# Tuning a nanobody against a bacterial GCN5-related N-acetyltransferase

The target, a bacterial GCN5-related N-acetyltransferase: MNDIAITRSDNIDLLMFWRMKVLRCVFSIPEGEDTTELERSNRGYYEQHLADGSHIACTANVAGEVIGCGGICFYDEMPSPDNRDGRCAYLMNIYVSEPFRNQGVAKRIVRWLVGQALAQGVGKIYLETSDMARQLYGDLGFNYMKNMMKLEA

The starting nanobody (VHH): QLQLVESGGGLVQAGGSMRLSCAASGTVSSGLMGWHRQAPGKQRELVARILDESTYYDDSVKGRFTISRDNTKNTVYLQMNSLKVEDTAVYYCAAAETLRGLLKADAADYWGQGTQVTVSS

Numbering runs sequentially along each chain, without an antibody scheme. Every structure and outcome here is computed, and none is measured.

The site is a target helix carrying R111, V114, G115 and L118, plus the loop after it and a neighbouring stretch around L140. In the binder's CDR2, R49, L51, S54 and Y56 lie against the helix, and D52 forms a salt bridge with target R111. The backbone of CDR1 residue S30 hydrogen-bonds to the same arginine. From CDR3, L99 rests on target V114 and L140 and makes a backbone-to-backbone hydrogen bond with L140.

## T98G/R100N

With T98G/R100N in CDR3, the nanobody is predicted to bind about as well as before. G98 gives up most of threonine's contact with target G141, while N100 settles against that glycine, which R100 only grazed. The changes may offset each other. The start remains the running best.

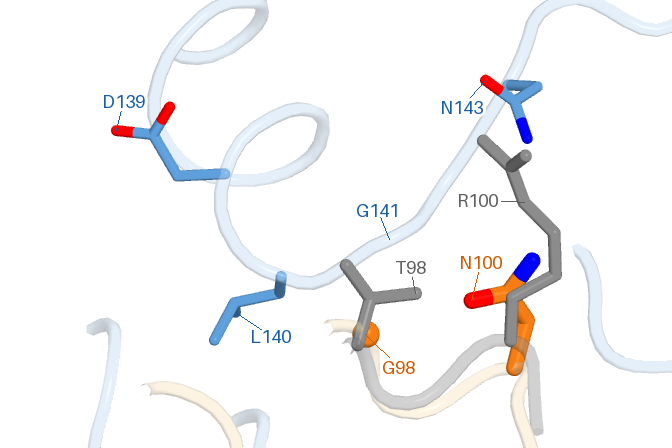
T98G/R100N near target L140, G141 and N143, with old side chains in gray, new ones in orange and target residues in blue. Throughout, dashed lines are the polar contacts of just the one model drawn; a bond that most other predictions lack is treated as absent in the text.

## Y56M/L99V

Y56M/L99V is predicted to bind far worse. Binder Y56 covered target L118 and G121, and L99 reached V114 and L140, but this candidate has no reliable pose to compare. The shorter valine may fit poorly, though either substitution could be responsible.

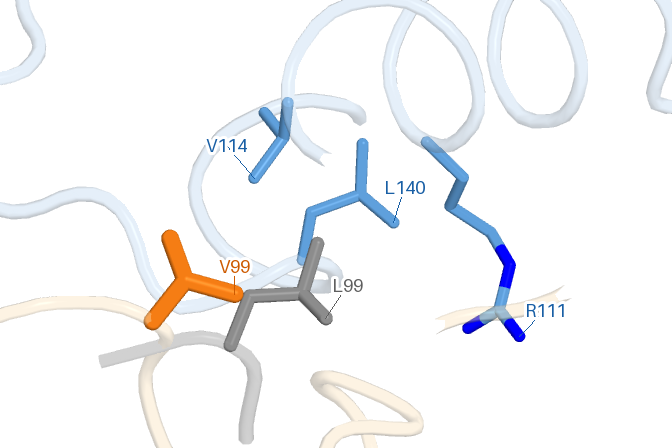
L99V beside target R111, V114 and L140.

## D52Y

On its own, D52Y is predicted to bind far worse. It removes the charge that paired with target R111, and no dependable complex emerges. Either the lost salt bridge or the ring's bulk could explain this.

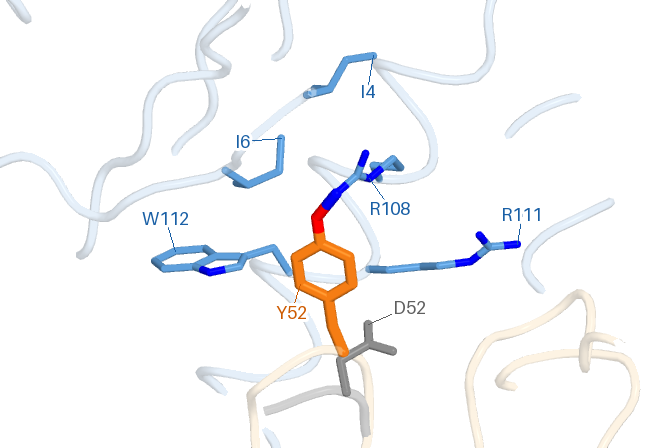
D52Y with target I4, I6, R108, R111 and W112.

## T55F/Y56M

The CDR2 pair T55F/Y56M is predicted to bind better and becomes the running best. M56 keeps the tyrosine's contacts with target L118 and G121, and F55, like threonine, only brushes the helix end. Elsewhere, binder S29 gains a backbone hydrogen bond to target R111 and binder T98 meets L140, while CDR3 residues L102 and L103 lose packing. The benefit may be indirect and cannot be assigned to either substitution. Since M56 is tolerated here, L99V looks the likelier problem in Y56M/L99V.

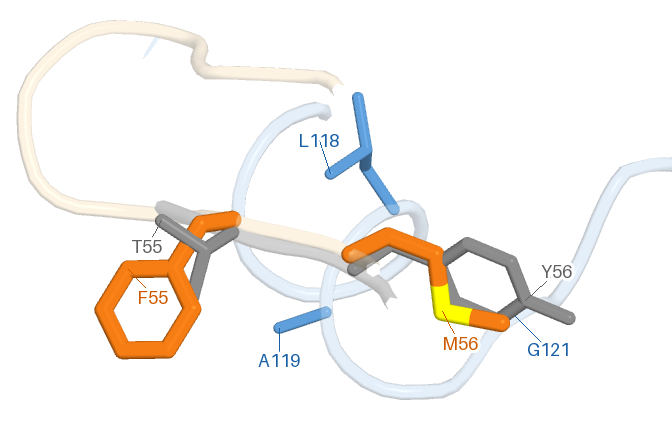
T55F/Y56M next to target L118, A119 and G121.

## L51I/L99V

L51I/L99V is predicted to bind far worse than the running best. Binder L51 lay across target R111, V114 and G115, with L99 also on V114, and the candidate cannot be placed with confidence. Both replacements branch at the beta carbon, which may put bulk too near the backbone for a close fit.

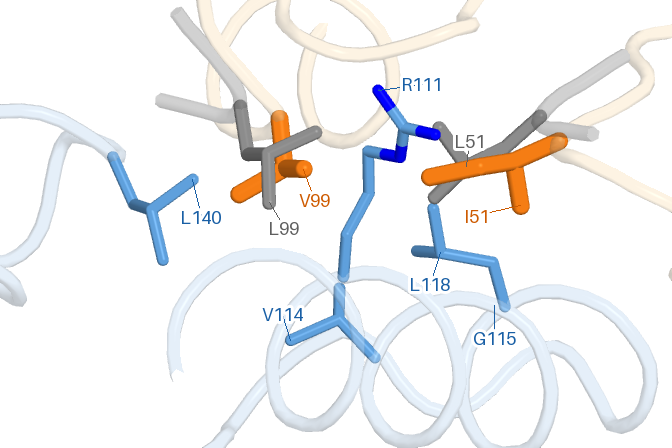
L51I/L99V with target R111, V114, G115, L118 and L140.

## L32Y/K104S

The candidate carrying L32Y/K104S is predicted to bind far worse. Binder L32 only skimmed target L118, Y32 makes no lasting contact, and position 104 makes none before or after. The contacts do not explain the loss.

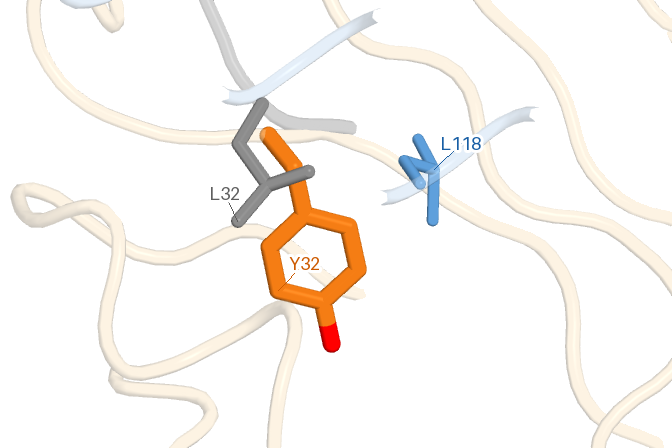
L32Y near target L118.

## L51H

With L51H alone, the nanobody is predicted to bind far worse. Leucine's seat on target R111, V114 and G115 gives way to an uncertain pose. A polar, rigid imidazole probably suits this largely nonpolar patch poorly.

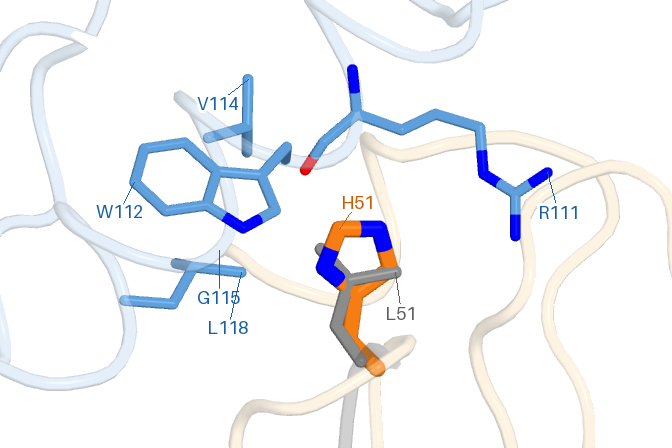
L51H among target R111, W112, V114, G115 and L118.

## S30A

S30A in CDR1 is predicted to bind worse. Binder positions 29 and 30 both lose their backbone hydrogen bonds to target R111. Alanine has the same backbone atoms, so the serine hydroxyl may help hold the loop in a shape that presents them.

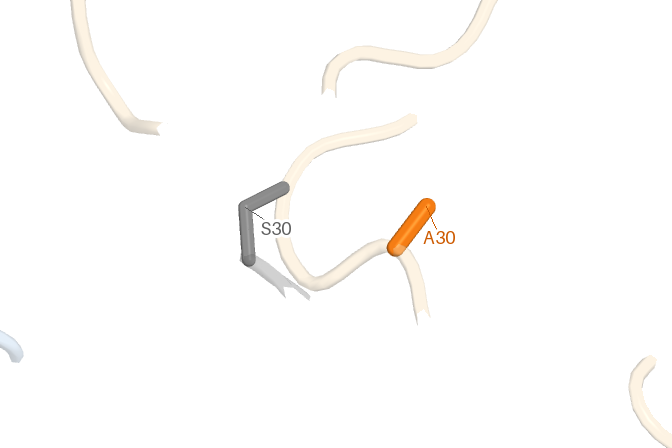
S30A, with the old binder laid onto the new pose and no target residue close enough to draw.

## L99F

L99F leaves predicted binding about the same and is not carried forward. The ring keeps the contact with target V114 and the backbone bond to L140, and adds packing against R111 and L140. There appears to be room for it, but the extra contact brings no clear gain.

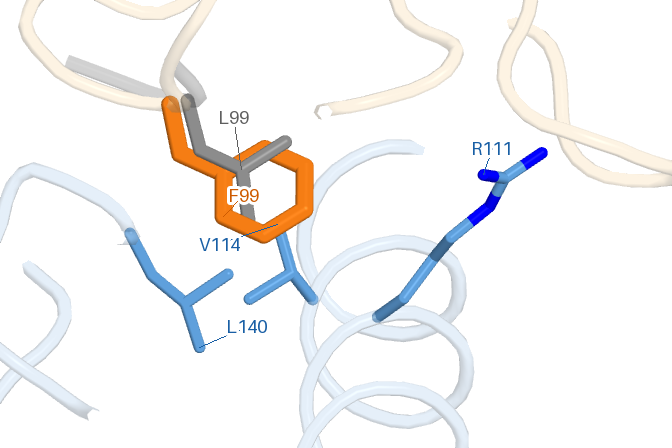
L99F against target R111, V114 and L140.

## T98I/L99W

Together, T98I/L99W give a candidate predicted to bind far worse. Binder T98 sat on target L140 and G141, beside L99's backbone bond, and no trustworthy pose remains. Enlarging both neighbours may overcrowd this spot, though their effects cannot be separated.

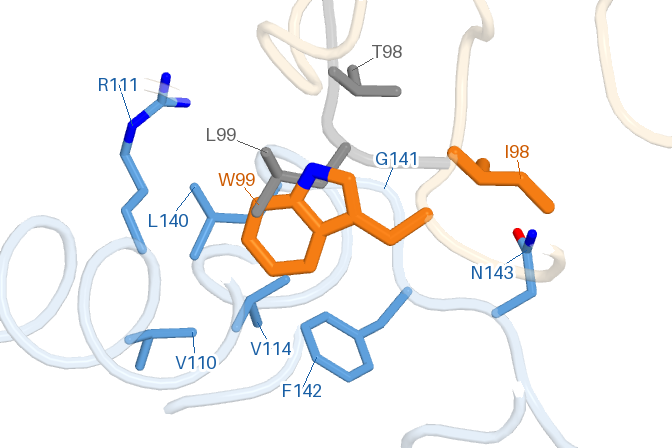
T98I/L99W with target V110, R111, V114 and L140 through N143.

## R49G/L99I

R49G/L99I is predicted to bind far worse. Glycine removes most of R49's packing on target L118, and the pose shifts. I99 still touches target V114 but now lies against A117, L118, G123 and I125, without the backbone bond to L140. Binder S29 also loses its bond to target R111. The new packing apparently cannot replace the original anchors.

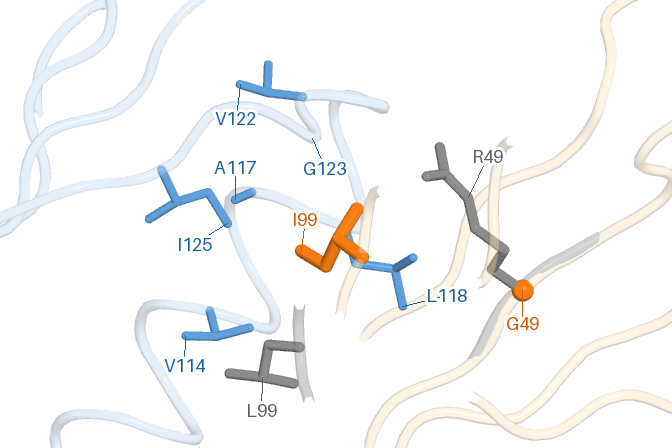
R49G/L99I near target V114, A117, L118, G123 and I125, with the old binder laid onto the new pose.

## M56R/L99F

Combining M56R/L99F gives a new running best, predicted to bind better. R56 still lies on target L118 and G121, plausibly through its aliphatic stem, while F99 spans R111, V114 and L140 and keeps the backbone bond. Binder S29 moves its hydrogen bonding from target R111 to K107, and binder L102 meets V114. Because L99F alone changed little, the gain points to R56, possibly in cooperation with F99.

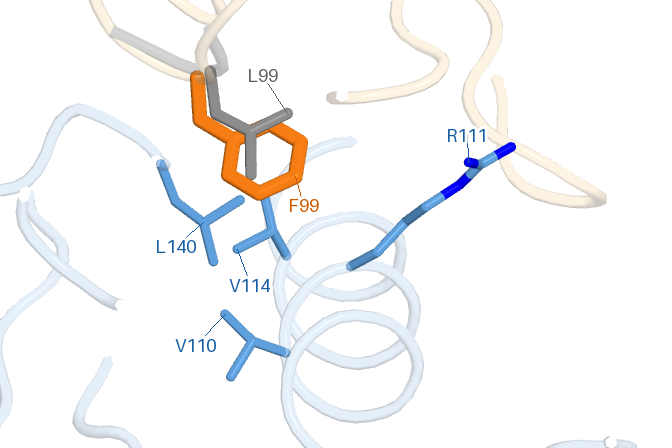
L99F surrounded by target V110, R111, V114 and L140.

## S30T/L103A

After S30T/L103A, the nanobody is predicted to bind worse. T30 preserves the backbone bond to target R111, but A103 loses leucine's contact with the target loop from G121 to G123. That truncation is a plausible cause, although binder S29 also loses its backbone bond to target K107, so T30 may contribute.

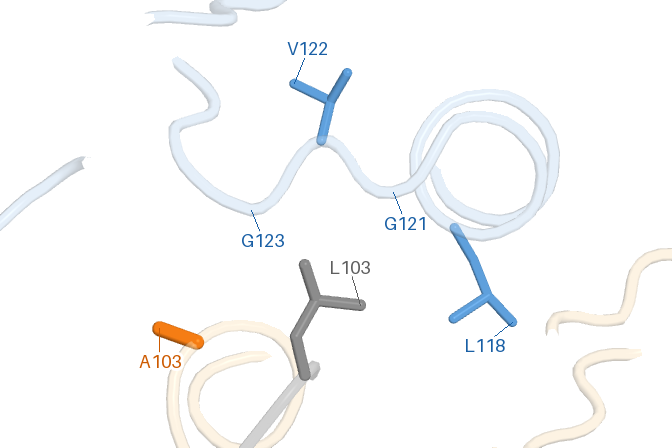
L103A beside target L118, G121, V122 and G123.

## D52S

D52S is predicted to bind better and is kept. The salt bridge disappears, and serine only grazes target R111 and W112. However, binder E53 now lies against W112, F99 reaches target F142, and the S29 backbone returns from target K107 to R111, while binder L102 and L103 each shed some packing. A small residue may let its neighbours settle more favorably. This also suggests that D52Y suffers from bulk more than from lost charge.

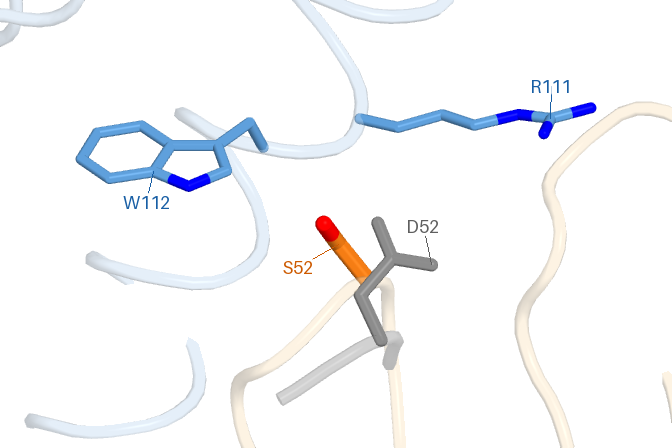
D52S next to target R111 and W112.

## S30W/F99V

The S30W/F99V candidate is predicted to bind far worse. Binder S30 bonded to target R111, and F99 covered R111, V114, L140 and F142, but now no convincing pose is found. Tryptophan may disturb CDR1, and valine probably cannot fill the ring's space.

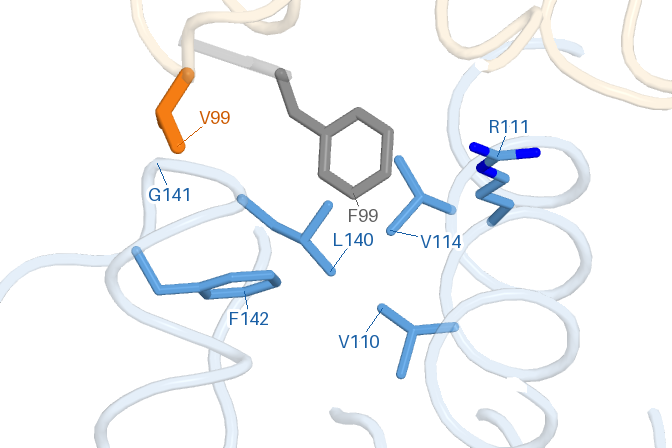
F99V near target R111, V114, L140 and F142, with the variant laid onto the earlier design's pose.

## D52S/T55F/Y56R/L99F and what the target wants

The overall best carries D52S/T55F/Y56R/L99F. It is predicted to bind far better than the start, with a confidently modelled interface.

Its sequence: QLQLVESGGGLVQAGGSMRLSCAASGTVSSGLMGWHRQAPGKQRELVARILSESFRYDDSVKGRFTISRDNTKNTVYLQMNSLKVEDTAVYYCAAAETFRGLLKADAADYWGQGTQVTVSS

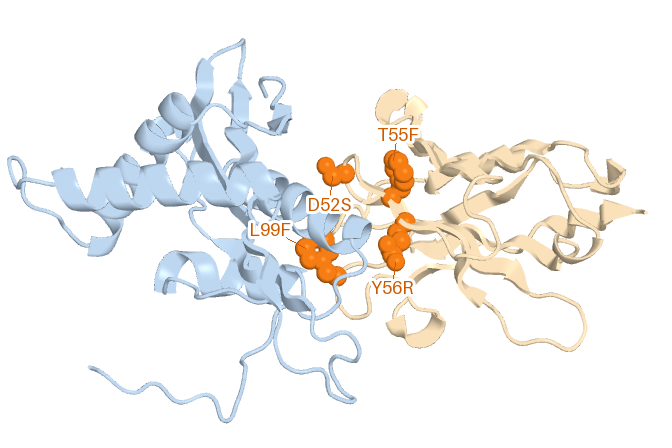
The whole final complex, with the target pale blue, the binder pale orange and the D52S/T55F/Y56R/L99F side chains as orange spheres.

The predictions favor a nonpolar centre over target V114, built from binder L51 and leucine or phenylalanine at 99, with the backbone of 99 bonded to target L140. Binder R49, R56 and L102 cover target L118. Arginine seems to suit position 56 because it can both pack and hydrogen-bond to the backbone of target A119.

Around that centre, they favor small polar residues. Binder S29 and S30 hold target R111 through their backbones, S54 bonds to target G115 and Q116, and serine at 52 is preferred to the salt-bridging aspartate, with neighbouring E53 engaging target W112.

They argue against histidine at binder position 51, tyrosine at 52 and alanine at 30, each tested alone. Valine, isoleucine or tryptophan at 99, trimming R49 or L103, and L32Y/K104S also look risky, though that evidence comes only from paired substitutions.